Engineer: The target is a portion of CEMIP (UniProt Q8WUJ3), with this sequence: NDFAYIEVDGKKYPSSEDGIQVVVIDGNQGRVVSHTSFRNSILQGIPWQLFNYVATIPDNSIVLMASKGRYVSRGPWTRVLEKLGADRGLKLKEQMAFVGFKGSFRPIWVTLDTEDHKAKIFQVVPIPVVKKKKL

The starting binder is this nanobody: QVQLVESGGGLVQPGGSLRLSCAASGFTFSDHDMIWVRQAPGKGPEWIAHIYDSGDTLRDDSTKGRFTISRDNAKNTLYLQMTSLKPEDTALYYCARGWGLKRYHDVRGPGTQVTVSS

Predicted structure:
């Protein structure tokens, strides 16, 4: 998908490089605290940068991820999705969108959509005023 | 000091088998996923197999059925059992530390050469 972005409460966070993009939202206040992209060269090998980034996300954070273009859909990096609440063993297709959570429990709103053409999630997370969209 | 050291490579004929070992020290081995990667001359690195801290595995489809990753946490050792070897498997094979409980930095061994040739 050449048009990939994450939208939180009306604000768009686009990506210009193939790979995955990540938006982190503080789960207490519902504010976006970080937007980062990981290009395919990082995802293809052993993605130390991605592992460190996710490891430093504070607990009680909402983590949005979306693919851009032809991303690397297999490999060690996909372990990150499981740590953010995705089911183990899911196979990613050519596009993905994900709403995850960094914390000790798995909220019911954790969602992965993966499709060959377009992946999209629209979800309202139960923090008083926070809404999230994904491609 | 964190260290990974591979062994078990060598020259083998097509159709043969090898078992690679990766000895780990300087960190809590059982807290980390472990990964086998190979790199052939003139090519980029290619992950082969991934074993979770739990012992569950994730494998690359291109080597499906021929390579088996395993670990022995009591011996701090990672293994790769390779069977039905083909000339295209010729590469430097190295192990690397994956996801774990603590912060990450690039930890991999120097590798062991596998050459498949008649």

All structures and binding outcomes here come from computation, not measurement.

Do S54→Y and L58→I, numbered sequentially along the nanobody chain, weaken its interaction with the target?

Analyst: No, the predicted interaction is essentially unaffected, so the starting binder remains the working design. In CDR2, S54 only grazes target R88, whereas Y54 lies against target R79 and R88 and hydrogen-bonds to E82. I58 settles onto target G75. However, binder Y52 loses its own contacts with R79 and E82, so one tyrosine may simply be taking over the other's job.

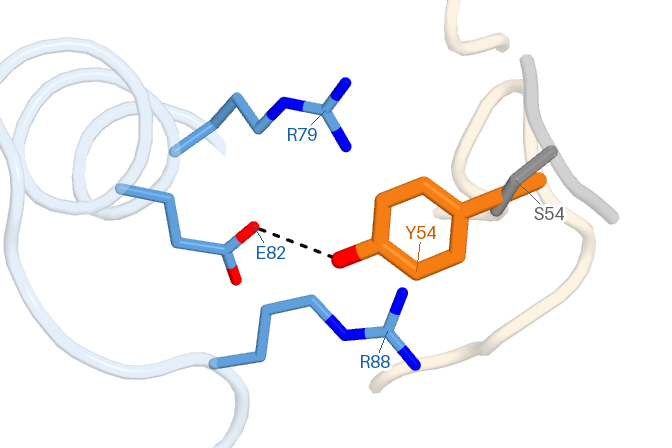
S54→Y with target R79, E82 and R88, showing the old side chain in gray, the new one in orange and target residues in blue. In every panel, a dashed line is a polar contact in that particular model; the discussion ignores those that don't recur across predictions.

Engineer: Before I put L58→F and V107→W on the order sheet, do they hurt binding?

Analyst: No, the pair is predicted to be about neutral, and neither is kept. In CDR2, position 58 trades glancing contact with target G75 and T78 for equally faint contact with R88 and G89. In CDR3, W107 only brushes target W48, as valine does. Small contacts come and go elsewhere, but neither large ring finds much surface to cover.

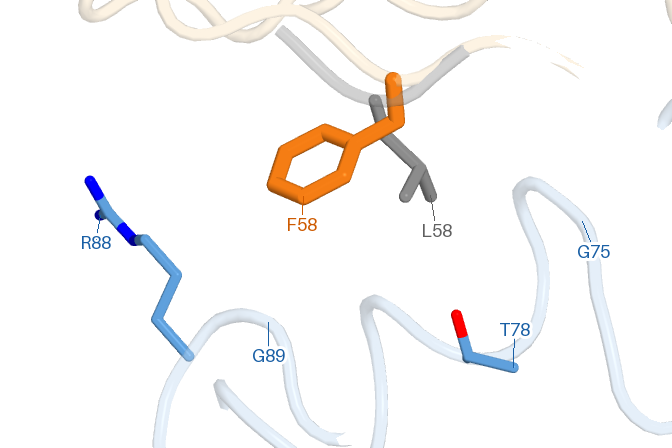
L58→F with target G75, T78, R88 and G89.

Engineer: Would A96→M with G98→I strengthen the binder's grip?

Analyst: No, the modelled grip is far weaker, and the working design stands. In CDR3, A96 sits against target I46 and W48, and G98 lightly touches F51. The mutant cannot be placed reliably on the target, so its contacts are unknown. There may be too little room for larger side chains, or the loop may need glycine's flexibility, but neither mutation can be blamed alone.

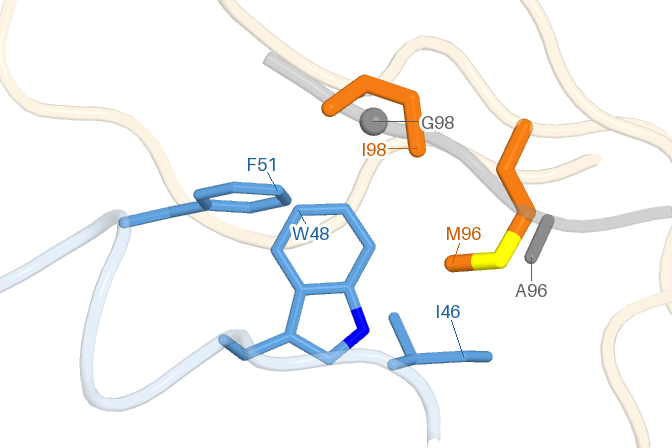
A96→M and G98→I with target I46, W48 and F51.

Engineer: What's the likely effect of L58→M with R103→S?

Analyst: A predicted gain in binding, and this mutant becomes the working design. The flexible M58 rests against target G75, which leucine only skims. In CDR3, R103 grazes target N52, while S103 has no lasting contact. Binder D33 also packs against target R79, though binder Y104 loses its backbone hydrogen bond to N52. I58 reaches G75 too, in a mutant with no gain, so that contact alone is an incomplete explanation, and the credit stays with the pair.

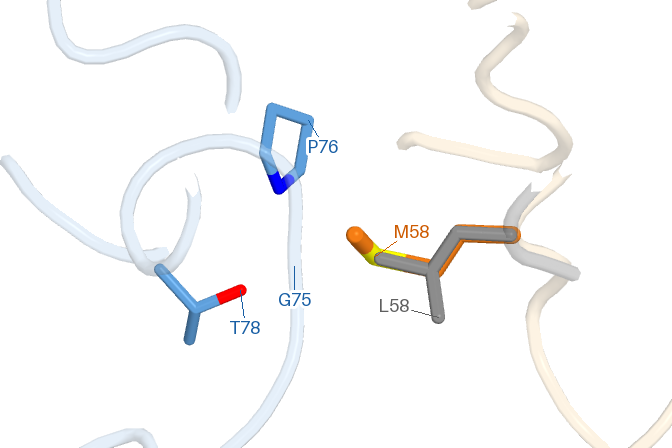
L58→M with target G75, P76 and T78.

Engineer: Does the I35→T mutant outperform the working design?

Analyst: No, it is predicted to bind far worse, so isoleucine stays. This CDR1 residue lies against target I46 and P76, both nonpolar. Threonine is smaller and brings a hydroxyl, which probably suits that greasy patch poorly. No dependable bound structure emerges to confirm the explanation.

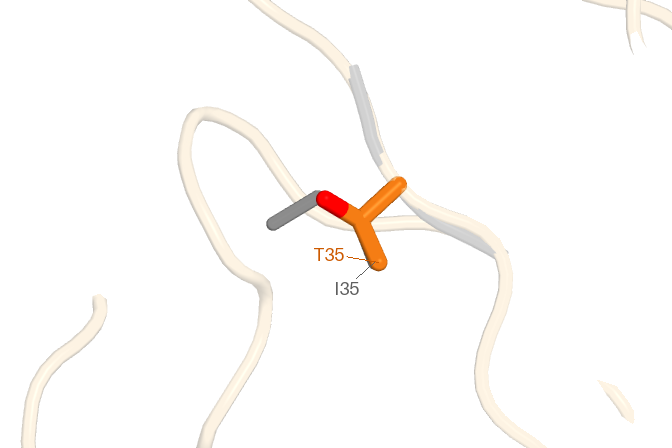
I35→T, with the old binder laid onto the new pose and no target residue close enough to draw.

Engineer: Does Y52→F weaken the interaction?

Analyst: Yes, the computed interaction weakens greatly, and the mutation is dropped. In CDR2, Y52 packs against target R79, E82 and R88 and hydrogen-bonds to E82. Phenylalanine lacks only the hydroxyl, yet the mutant's placement becomes uncertain. That suggests a ring among these charged residues needs a polar group as well.

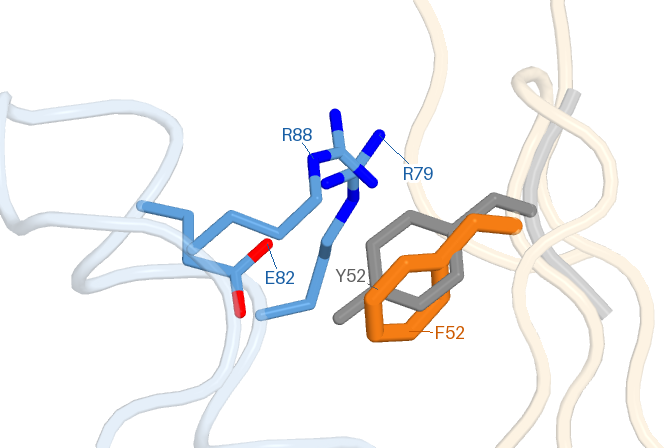
Y52→F with target R79, E82 and R88.

Engineer: Before I order H50→D with W99→Y, does that pair hurt binding?

Analyst: Yes, predicted binding suffers badly, so neither carries forward. H50 in CDR2 rests on target P76, while W99 in CDR3 spans target F51, V54, R79, V80 and K83. The mutant has no trustworthy binding position. Aspartate may be unwelcome against a proline, and tyrosine may cover too little of tryptophan's broad helical patch, but the effects cannot be separated.

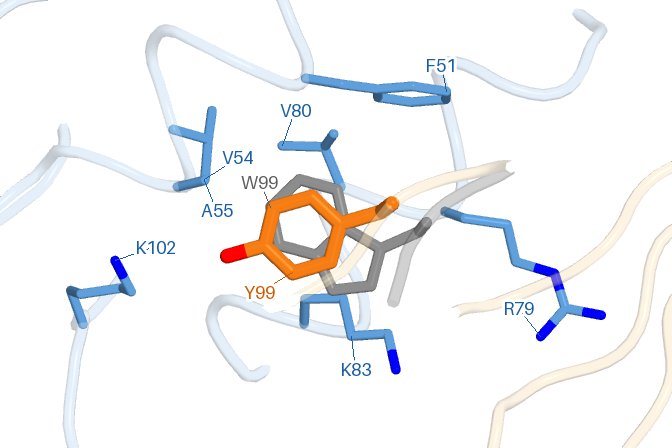
W99→Y with target F51, V54, A55, R79, V80, K83 and K102.

Engineer: Would D53→W with W99→K strengthen the grip?

Analyst: No, the expected grip is much weaker, and the working design is unchanged. The pair removes both the CDR2 aspartate that forms a salt bridge with target R79 and the broad ring of W99. Lysine would also bring positive charge toward target R79 and K83. Any of these could matter, and the modelled complex is too uncertain to say which.

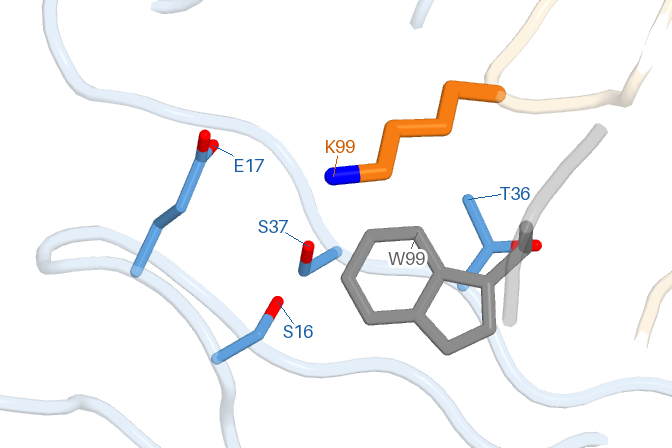
W99→K, with the old binder laid onto the new pose and target S16, E17, T36 and S37 drawn.

Engineer: What's the likely effect of H50→Y with L101→E?

Analyst: Binding is predicted to improve, and both mutations join the working design. Y50 keeps histidine's contact with target P76 and extends to R79, although binder D33 stops packing against that arginine. In CDR3, L101 has no stable partner, whereas E101 forms a salt bridge with target K83. A longer aromatic side chain and a complementary charge both plausibly help, but their shares are unknown.

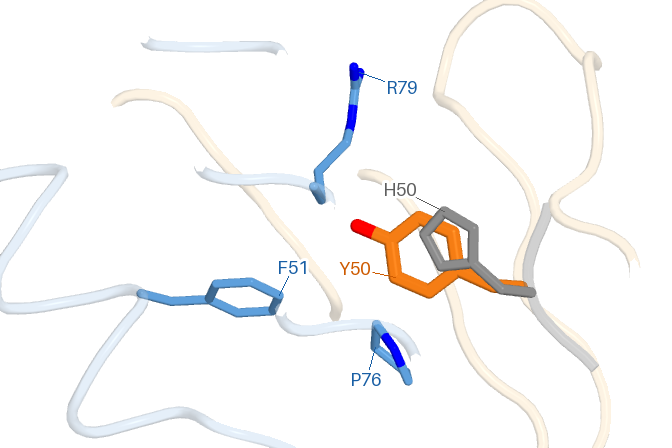
H50→Y with target F51, P76 and R79.

Engineer: Does the G100→T mutant outperform the working design?

Analyst: No, they are predicted to perform alike, so threonine is not adopted. G100 in CDR3 makes no persistent target contact, and T100 only brushes target A55. In the binder's framework, W47 gains hydrogen bonds to the backbone of target Q44 and R74, without a clear benefit.

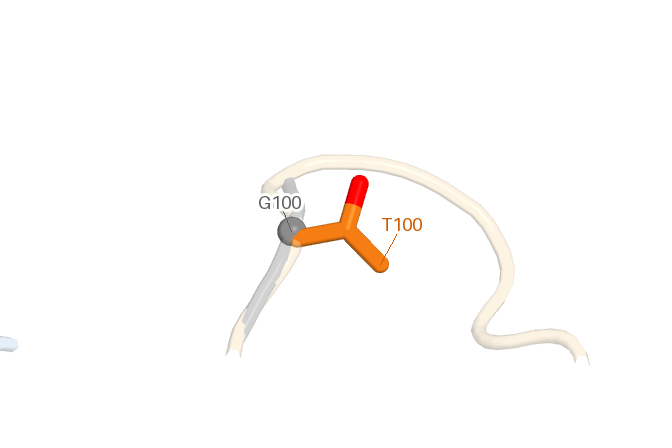
G100→T, with no target residue close enough to draw.

Engineer: Does G100→A weaken the interaction?

Analyst: No, the modelled interaction is essentially unaffected, and the working design stays as it is. Like glycine, alanine has no steady partner. Nearby, binder E101 packs against target K83, and binder H105 gains a backbone hydrogen bond to target W48 and contact with F51. Binder I35 loses its contact with target P76, so the changes may offset one another.

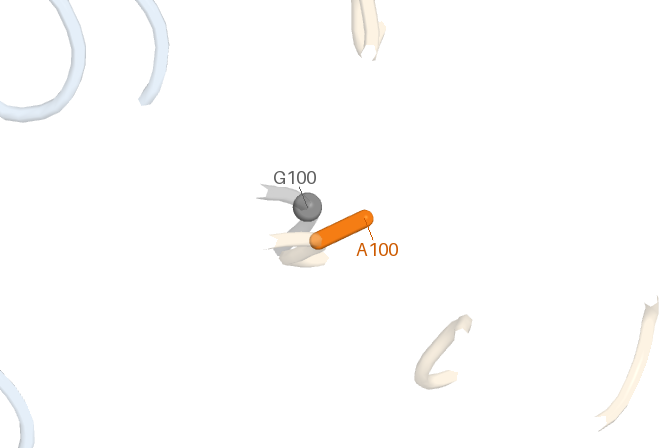
G100→A, with no target residue close enough to draw.

Engineer: Before G100→S goes on the order sheet, does it hurt binding?

Analyst: No, it is actually predicted to help, and S100 enters the working design. Serine just skims target A55, with no other contacts gained or lost. Threonine does much the same at A55 without a gain, so the contacts don't explain this result. A small polar side chain might favor a useful loop shape, but that is conjecture.

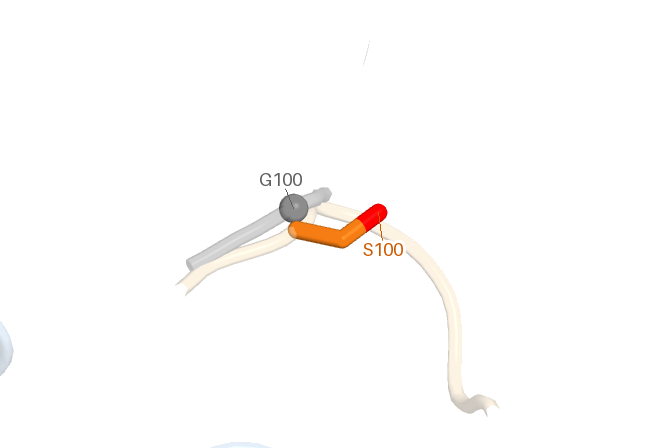
G100→S, with no target residue close enough to draw.

Engineer: Would Y52→E strengthen the grip?

Analyst: No, it weakens the predicted grip, so tyrosine stays. E52 forms salt bridges with target R79 and R88, but puts negative charge beside target E82, tyrosine's hydrogen-bond partner. Binder W47 and D53 gain contacts, while binder A96, W99 and Y104 lose interactions with target I46, R79 and N52, respectively. Repulsion and those losses may outweigh the new bridges. Together with the phenylalanine result, this points to a need for both ring and hydroxyl.

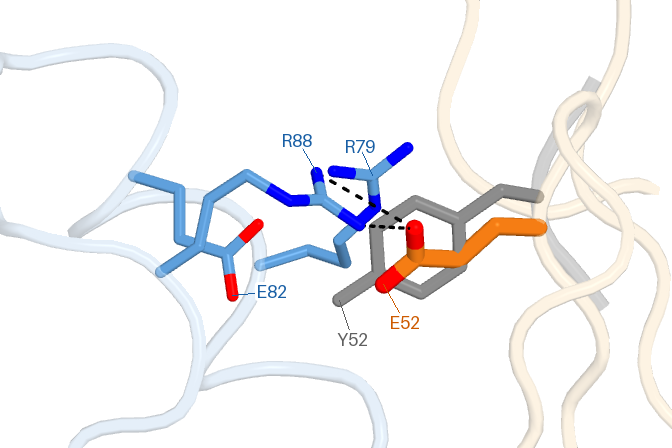
Y52→E with target R79, E82 and R88.

Engineer: What's the likely effect of D33→E with K102→T?

Analyst: A large predicted loss in binding, so neither is kept. In CDR1, the longer E33 retains aspartate's salt bridge with target R79 and adds one with K83. In CDR3, binder K102 grazes target N52, while T102 grazes target K83 and the target's own K102. Meanwhile, binder Y52 loses its packing and hydrogen bond with target E82, and binder I35 leaves target P76. Binder W47 and R59 gain contacts, so the pair may shift the binder away from more valuable ones.

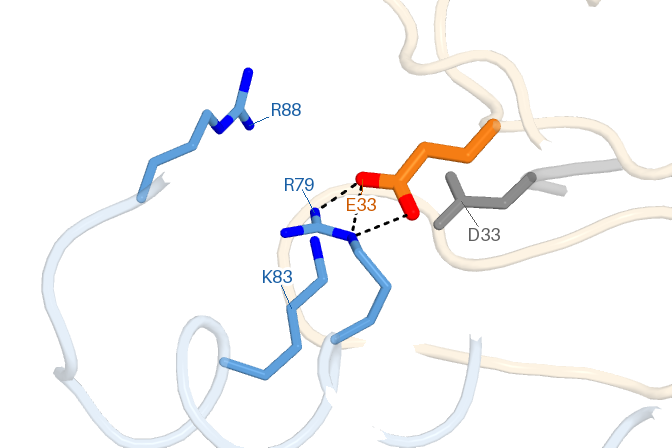
D33→E with target R79, K83 and R88.

Engineer: Which design is best overall?

Analyst: The one carrying H50→Y, L58→M, G100→S, L101→E and R103→S. It is predicted to bind far better than the starting binder, with moderate confidence in the modelled interface. Its sequence is: QVQLVESGGGLVQPGGSLRLSCAASGFTFSDHDMIWVRQAPGKGPEWIAYIYDSGDTMRDDSTKGRFTISRDNAKNTLYLQMTSLKPEDTALYYCARGWSEKSYHDVRGPGTQVTVSS

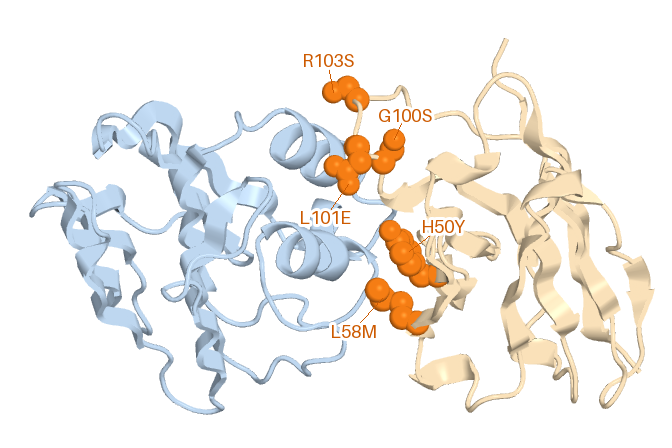
The whole final complex, with the target in pale blue, the binder in pale orange and side chains that differ from the start as orange spheres.

Engineer: What does this target want from a binder?

Analyst: The predictions favor nonpolar cover for target I46 and P76, supplied by binder I35, V37, W47 and a small A96. Aromatic side chains carry much of the rest: binder W99 spans the helical patch around target F51 and V80, binder Y104 meets target W48 and N52, and binder Y52 offers its hydroxyl to target E82. Acidic binder residues D33, D56 and E101 pair with target R79, R88 and K83, respectively. Serine is favored at binder position 100, while Y50 with E101, and M58 with S103, are supported only as pairs.

The predictions argue against threonine at binder position 35, replacing Y52, or enlarging positions 96 and 98 together. Both mutants that replace W99 fare badly, although each carries another mutation. Extra salt bridges are not favored when they come at the expense of the tyrosine's contact with target E82 and the surrounding packing.